# An antibody Fv against a stress-response A/B barrel protein

The target was a stress-response A/B barrel domain-containing protein from leotiomyceta: MGLIHILFFKFGASAPSDIVADICQRLVSLQEKCVSPNTGKPYIKSFKGGKDNSPEGKQGGFTHAFVCEFENDADRYYYLNRDPAHLAFVDSLSTAPPGLIEDLKVLDFAPGIF

The starting Fv, with each chain numbered sequentially: VH: QVQLQESGPGLVKPSETLSLTCTVSGFLIFLSNWHWVRQAPGKGLEWLGVIEISGATVYNTPFTSRLTISVDTSKNQFSLKLSSVTAADTAVYYCARIDYELGLHWGQGTLVTVSS VL: EIVLTQSPDFQSVTPKEKVTITCRASQSIDKDLHWYQQKPDQSPKLLIKHATESASGIPSRFSGSGSGTDFTLTINSLEAEDAATYYCQQNEEYPWTFGQGTKLEIK

Structure prediction before any mutation:
């Protein structure tokens, strides 16, 4: 049973669009850059994201969403705790100017488990 | 540079709740996973648990009924609460963050003594 | 739970000697083994990450080897400032665990 890892970013209203796009592009590129230490091959099944365009008005101020799919718990654990490409991406956010990233929400689930 | 600083009361009475805060500077707290580790005097290091970026917590088995780790995003802090303490909980408590370059990046540590 | 067993618990050593400390895991942890140095009244300091990789700023006399279940920390020419307690730590899976520690003292 696969695992779905969902991120909602709230980028600040004054955030430069080119910086936001760069962060988003680097984030989805992890699908290619995160590789298994055992096989040397990508292990993230899918990684998609984009700027919110919902007409319903229920975004709660969040501006971008990302959906990442893992095969199993072991791949998610590796991604979160050991994957050098993921950890380097996270560390790179330490240089973000104040107010660029205002909030992050994360939800994980196994499809069909309620 | 990411800096971690523990704070809280140095003395806690038995059966009460030990409460500590880790103040994080140089990094947004909601973008990482955050850990607590302790060390009883003259003893080894003991991993207590983690709060993950999603808000999910994982606690070491002996602590699952007594330990709570939480985040206060507005203050850029995360905290530890350990209930029903005894003398065995006397230790130096460290907060920490994992970093590919350094493994765990540790705070300075704070001694908490559990005594009447 | 993965148990890490260090050897020896204690060693009294002469400066300039080669010192070897071992860490054995109760199950394979690949290279997810890290070494820390802790001096009295100080926070642990990362020496070796991923079994063999030196952390930034660590003197070249410190090296790590091993994978799977058997790991070694080596100090190739001990200096007086190396008197400390050394811990191995695994992050292969939760709960994260440490070895019981190895205390080095200078004769």
């Amino acid at each position: 049973m696969g695992l779905i890892h969902i991120l909602f970013f709230k980028f600040g209203a004054s955030a430069p669009s080119d910086i936001v796009a760069d962060i988003c592009q680097r984030l989805v590129s992890l699908q290619e850059k995160c590789v298994s230490p055992n096989t040397g091959k990508p292990y993230i099944k899918s990684f998609k994201g984009g700027k919110d365009n919902s007409p319903e008005g229920k975004q709660g101020g969040f501006t971008h969403a990302f959906v990442c799919e893992f095969e199993n718990d072991a791949d998610r654990y590796y991604y979160l705790n050991r994957d050098p490409a993921h950890l380097a991406f996270v560390d790179s956010l330490s240089t973000a100017p104040p107010g660029l990233i205002e909030d992050l929400k994360v939800l994980d689930f196994a499809p069909g488990i309620f | 540079q990411v800096q971690l600083q523990e704070s809280g009361p140095g003395l806690v009475k038995p059966s009460e709740t030990l409460s500590l805060t880790c103040t994080v500077s140089g990094f947004l707290i909601f973008l990482s996973n955050w850990h607590w580790v302790r060390q009883a005097p003259g003893k080894g290091l003991e991993w207590l648990g983690v709060i993950e970026i999603s808000g999910a917590t994982v606690y070491n088995t002996p602590f699952t009924s007594r330990l709570t780790i939480s985040v206060d995003t507005s203050k850029n802090q995360f905290s530890l609460k350990l209930s029903s303490v005894t003398a065995a909980d006397t230790a130096v408590y460290y907060c920490a963050r994992i970093d590919y370059e350094l493994g765990l990046h540790w705070g300075q540590g704070t001694l908490v003594t559990v005594s009447s | 739970e993965i148990v890490l067993t260090q050897s020896p618990d204690f060693q009294s050593v002469t400066p300039k000697e080669k010192v070897t400390i071992t860490c054995r895991a109760s199950q394979s942890i690949d290279k997810d083994l890290h070494w820390y140095q802790q001096k009295p009244d100080q926070s642990p300091k990362l020496l070796i990450k991923h079994a063999t990789e030196s952390a930034s700023g660590i003197p070249s006399r410190f090296s790590g080897s091993g994978s799977g279940t058997d790991f070694t920390l080596t100090i190739n020419s001990l200096e007086a400032e190396d008197a400390a307690t050394y811990y191995c730590q695994q992050n292969e899976e939760y709960p994260w665990t440490f070895g019981q520690g190895t205390k080095l003292e200078i004769k």

All structures and binding outcomes here were predicted by computation, and none has experimental support.

## CDR-L3 and the VH loops

The first trial was VL E93Y, which was predicted to bind about as well as the starting design. Glutamate and tyrosine both only grazed target Y77, suggesting that this side chain contributed little. The start remained the working design.

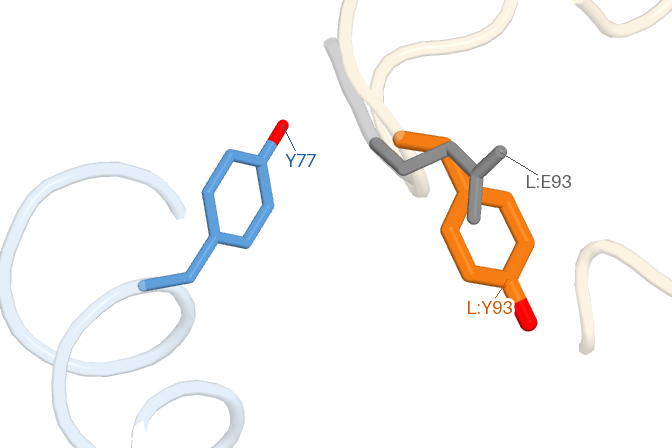
VL E93Y beside target Y77, with the old side chain gray, the new one orange and target residues blue. The close-ups each come from a single predicted structure, whose polar contacts are dashed; only those that persist from model to model count as bonds in the text.

When VH N33T+S54L was applied, predicted binding fell sharply. VH N33 had brushed target L80 and N81, while VH S54 in CDR-H2 had rested against target V106. The variant could not be placed on the target reliably, leaving no new contacts to show which mutation was responsible. Neither was kept.

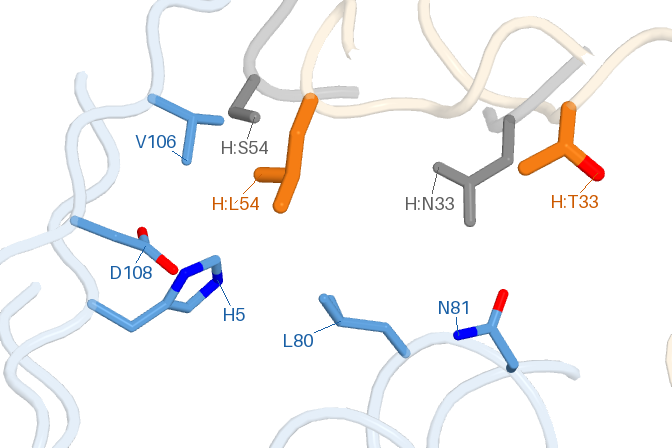
VH N33T+S54L with target H5, L80, N81, V106 and D108.

For VH S32T, binding was expected to be stronger than the working design's. This CDR-H1 serine had made no consistent contact, whereas threonine lightly touched target V90, and nearby VH L28 gained packing against target I101. The added methyl group may have helped settle the loop on this hydrophobic surface. The variant became the working design.

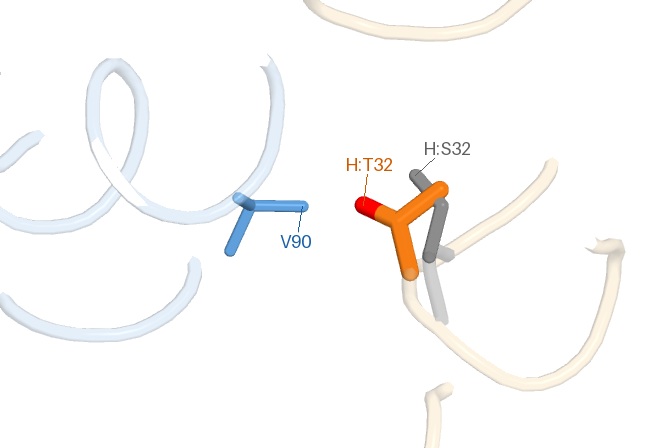
VH S32T beside target V90.

## The VH contacts with the target's strands and helices

With VH F30R + VL E92D, predicted binding suffered badly. VH F30 had lain along target I101, E102, D103 and L104, and VL E92 had formed a salt bridge with target R82. Arginine might seem suited to the acidic strand, but no dependable binding arrangement emerged. This trial alone could not separate the mutations, and both were dropped.

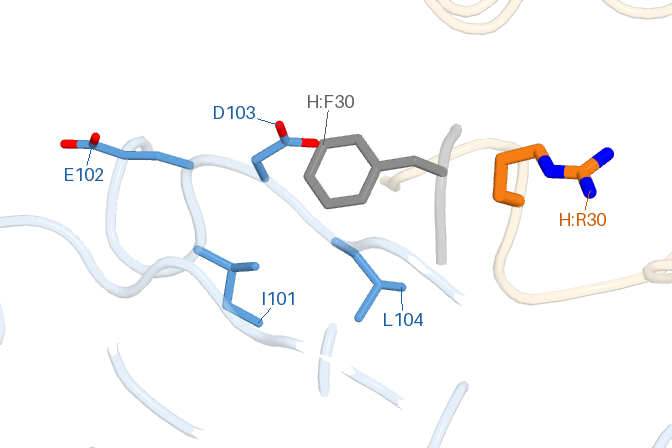
VH F30R with target I101, E102, D103 and L104.

Next came VH S54Q+Y100F: modelled binding deteriorated greatly. VH S54 had contacted target V106, while VH Y100 in CDR-H3 had packed against target L87, A88 and D91, its backbone hydrogen-bonding to the last. The pair lengthened one side chain and removed a hydroxyl from the other. Without a trustworthy model of the complex, the cause stayed open, and the working design stood.

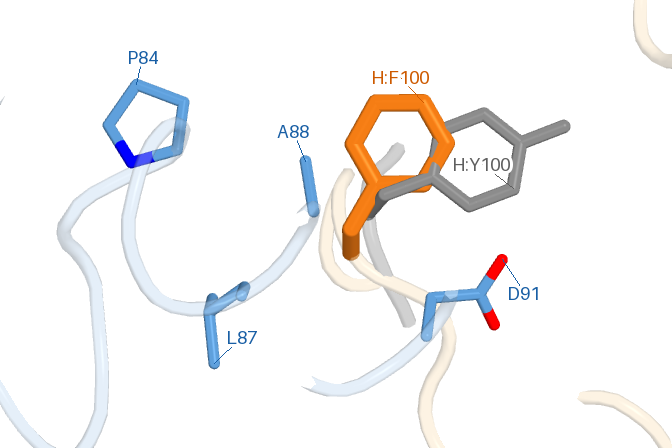
VH Y100F with target P84, L87, A88 and D91.

In the presence of VH F30Y, predicted binding was greatly diminished. Tyrosine packed against target L104 and hydrogen-bonded to its backbone, but gave up phenylalanine's contacts with target I101, E102 and D103. VH L31 also lost target I101, and VH I53 lost target L104 and V106. New hydrogen bonds from VH N33 to target N81 and from VH E52 to target Y77 did not compensate. Accommodating the hydroxyl probably shifted the loops at the expense of hydrophobic packing. Phenylalanine stayed.

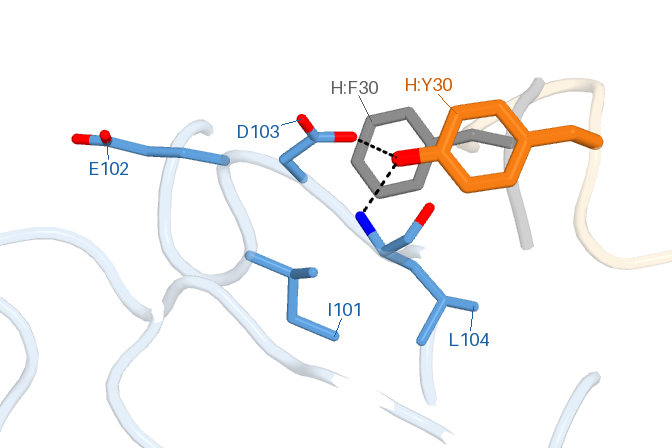
VH F30Y with target I101, E102, D103 and L104.

According to the prediction, VH I29V+L102G bound better than the working design. Neither residue at VH position 29 contacted the target consistently. In CDR-H3, VH L102 had packed against target R82, P84 and L87, whereas glycine only skimmed L87. VH Y100 lost its contact with target A88 and its backbone hydrogen bond to target D91, but VH D99 also ceased to sit close to that aspartate. Relief of this like-charge repulsion may have outweighed the lost contacts, although neither mutation could be credited alone. Both were carried forward.

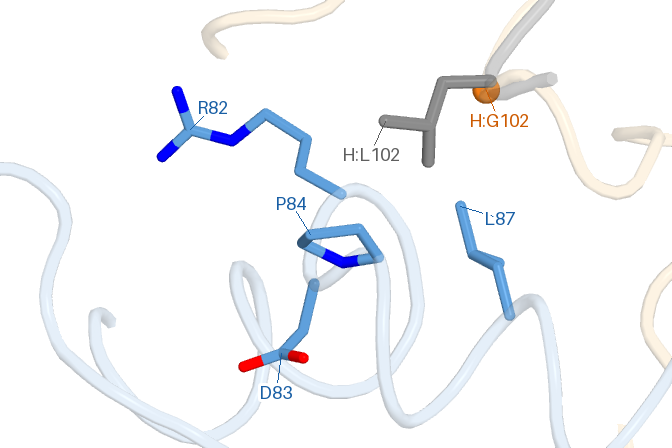
VH L102G with target R82, D83, P84 and L87.

When VH L28I was introduced, predicted binding went down. Leucine had packed against target I101, which isoleucine scarcely reached. The two are equal in size, so branching nearer the backbone probably fitted this spot less well. Leucine was retained.

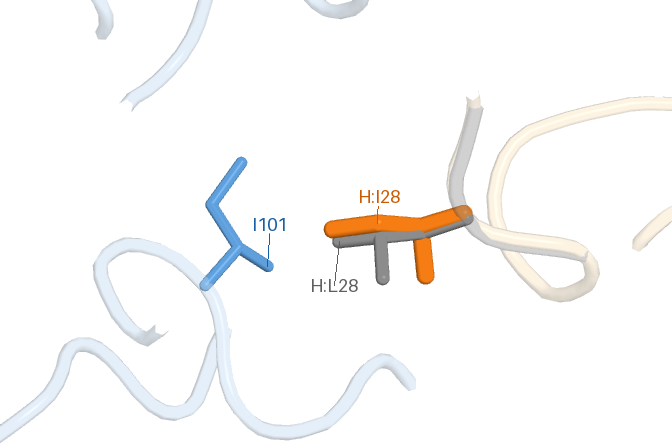
VH L28I beside target I101.

## The VL loops

For VL Y94I, binding was expected to be far weaker than the working design's. Isoleucine preserved this CDR-L3 position's packing against target Y77 but could not replace tyrosine's hydrogen bond to target N81. The site appeared to need more than a hydrophobic side chain, and tyrosine stayed.

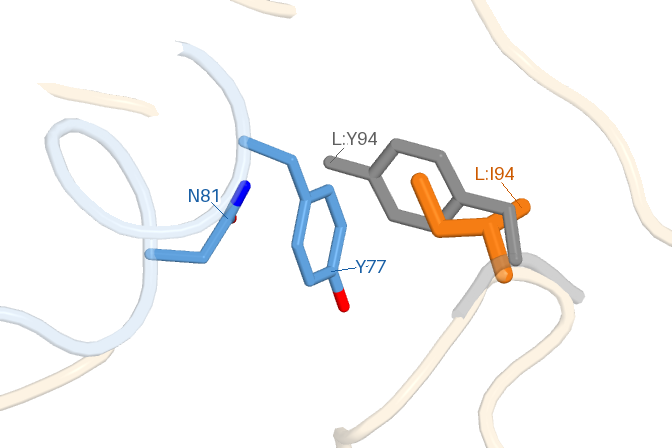
VL Y94I with target Y77 and N81.

As for VL D30G, computed binding was essentially unaffected. The CDR-L1 aspartate had made only glancing contact with target N38, and glycine made no steady contact, consistent with a peripheral position. The mutation was not adopted.

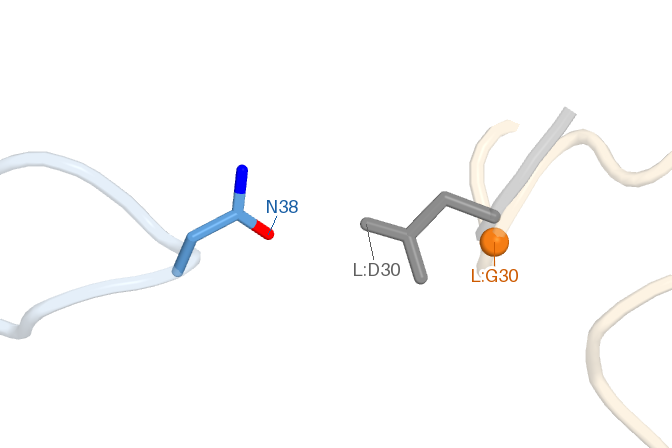
VL D30G beside target N38.

The next trial was VL N91D+E92D: predicted binding held about steady. VL D91 kept the backbone hydrogen bond to target Y77 and the packing against target R82, while the shorter VL D92 still formed the salt bridge. VH I98 gained packing against target N81, but the working design was unchanged. This tolerance pointed to VH F30R as the likelier cause of the earlier loss involving VL E92D.

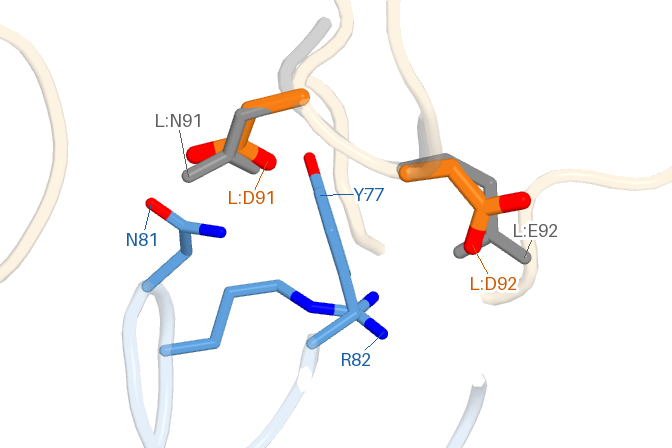
VL N91D+E92D with target Y77, N81 and R82.

## CDR-H1 and the surface from target V90 to L104

With VH F27H+L31Y present, modelled binding appeared much reduced. VH F27 had rested on target V90 and S94, and VH L31 on target L93, I101 and L104. No reliable bound structure resulted. More polar side chains, one also bulkier, may have suited this largely hydrophobic patch poorly, though their separate effects were unknown. Both were discarded.

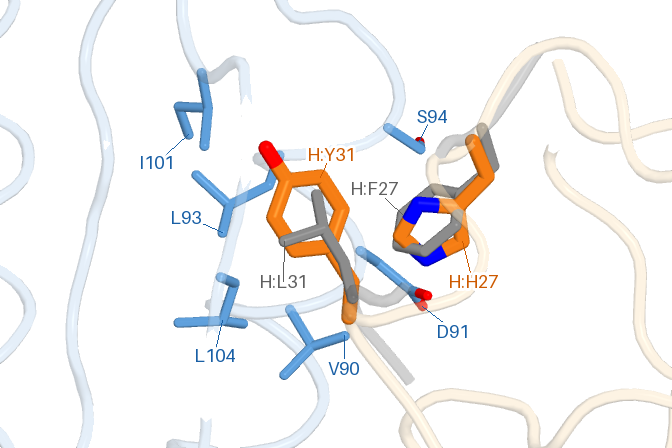
VH F27H+L31Y with target V90, D91, L93, S94, I101 and L104.

The VH F30K variant was predicted to bind far worse than the working design. Lysine made a salt bridge with target D103 and a hydrogen bond to the backbone of target L104, and VH F27 gained contact with target L93. However, the ring's broad packing from target I101 to L104 disappeared. As with tyrosine, polar bonds seemed a poor exchange for that coverage, and phenylalanine remained.

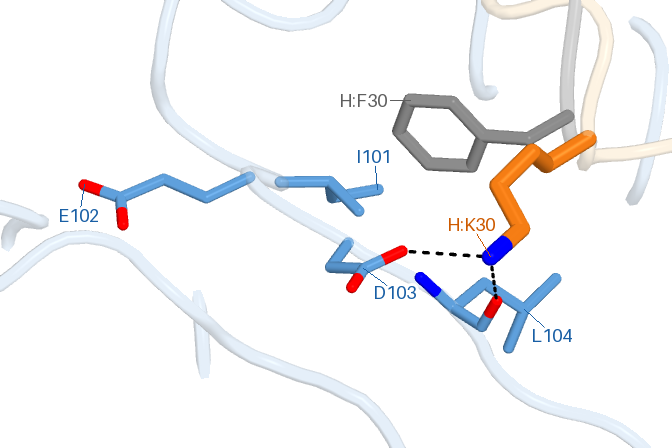
VH F30K with target I101, E102, D103 and L104.

## Around target N81, R82 and V106

When VL D32N was applied, predicted binding went up. The CDR-L1 aspartate's salt bridge with target R82 became a hydrogen bond from asparagine, with packing preserved. VL E92 also lost its salt bridge to that arginine, while the backbone of VL N91 gained a hydrogen bond to it. Charged groups are costly to remove from water, so a neutral amide may have held the arginine more favorably. This variant became the working design.

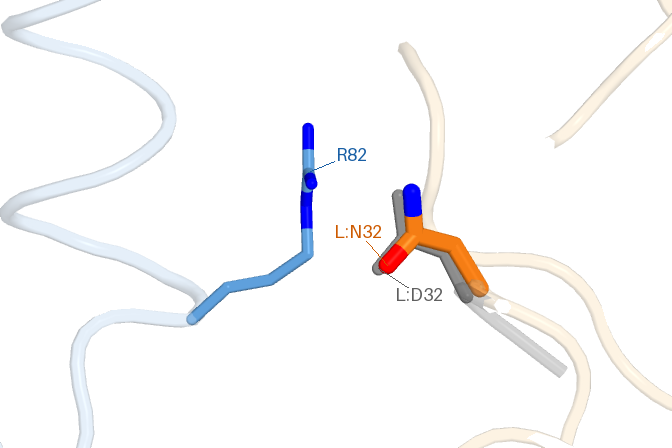
VL D32N beside target R82.

For VH S54L alone, binding was expected to be far weaker. Serine had fitted against target V106, but with leucine the complex could not be modelled with confidence. Every variant enlarging this residue had fared similarly, suggesting limited room despite the hydrophobic neighbor. The mutation was rejected. It could also account for the earlier VH N33T+S54L result, leaving the effect of VH N33T unknown.

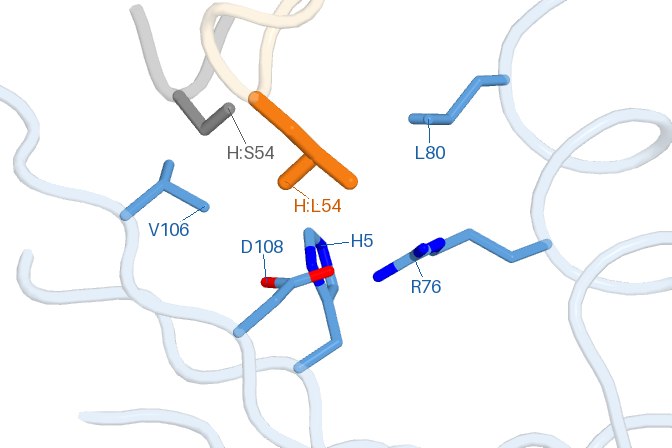
VH S54L with target H5, R76, L80, V106 and D108.

In the case of VH I98H, predicted binding suffered heavily. This CDR-H3 isoleucine had packed against target N81 and L87. Histidine kept the former contact and added a hydrogen bond to that residue's backbone, but lost target L87. At target R82, the VL E92 salt bridge returned and the VL N91 backbone hydrogen bond vanished. A polar ring apparently could not replace the hydrophobic contact, and isoleucine stayed.

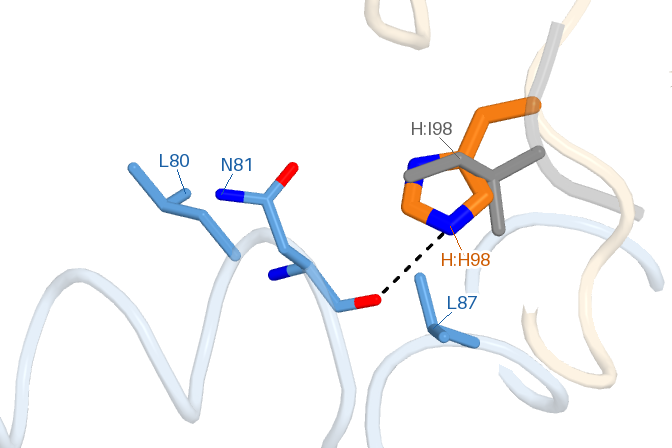
VH I98H with target L80, N81 and L87.

VL N91D was then tried alone: computed binding stayed roughly level. Aspartate retained the backbone hydrogen bond to target Y77 but lost asparagine's packing and backbone bond to target R82. The VL E92 salt bridge reappeared, while VH L28 lost its packing against target I101. These changes may have offset one another, and the mutation was not kept.

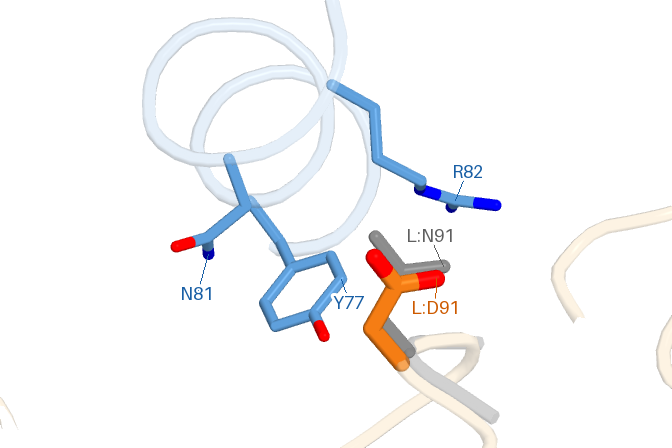
VL N91D with target Y77, N81 and R82.

## The whole interface

The best design carried VH I29V+S32T+L102G and VL D32N, and was predicted to bind far better than the start, with a confidently modelled interface.

Its sequence was: VH: QVQLQESGPGLVKPSETLSLTCTVSGFLVFLTNWHWVRQAPGKGLEWLGVIEISGATVYNTPFTSRLTISVDTSKNQFSLKLSSVTAADTAVYYCARIDYEGGLHWGQGTLVTVSS VL: EIVLTQSPDFQSVTPKEKVTITCRASQSIDKNLHWYQQKPDQSPKLLIKHATESASGIPSRFSGSGSGTDFTLTINSLEAEDAATYYCQQNEEYPWTFGQGTKLEIK

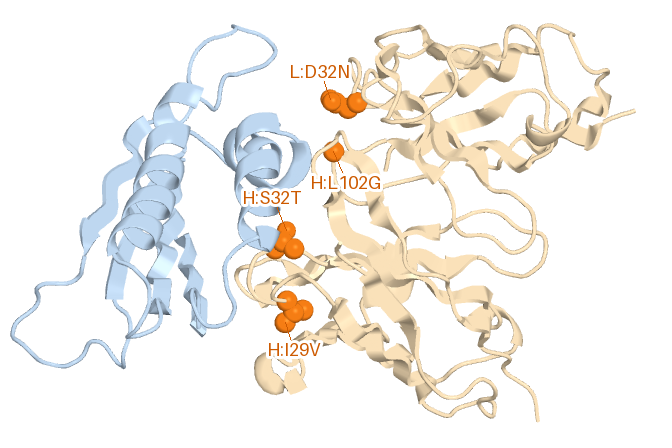
The final complex, with the target pale blue, the binder pale orange and side chains differing from the start as orange spheres.

On the surface from target V90 to V106, the predictions favored close hydrophobic packing: phenylalanine at VH 27 and 30, leucine at VH 28 and 31, and isoleucine at VH 53, supported by threonine at VH 32 and a small serine at VH 54. In CDR-H3, the favored design set hydrophobic VH I98 against target L87 and met target D91 with the VH R97 salt bridge and VH Y100 packing. Glycine at VH 102 was tested only together with valine at VH 29.

Around target Y77, N81 and R82, the predictions favored hydrogen bonding combined with packing, supplied by aromatic VL Y94 and W96, neutral VL N32, and the backbone of VL 91 and 92. VL 30 and 91 to 93 tolerated the substitutions tried. The predictions argued against enlarging VH 54, replacing VL Y94 with an aliphatic residue and, more tentatively, leaving an acid near target D91. Most consistently, they disfavored giving up hydrophobic packing at VH 30 or 98 for a new polar bond.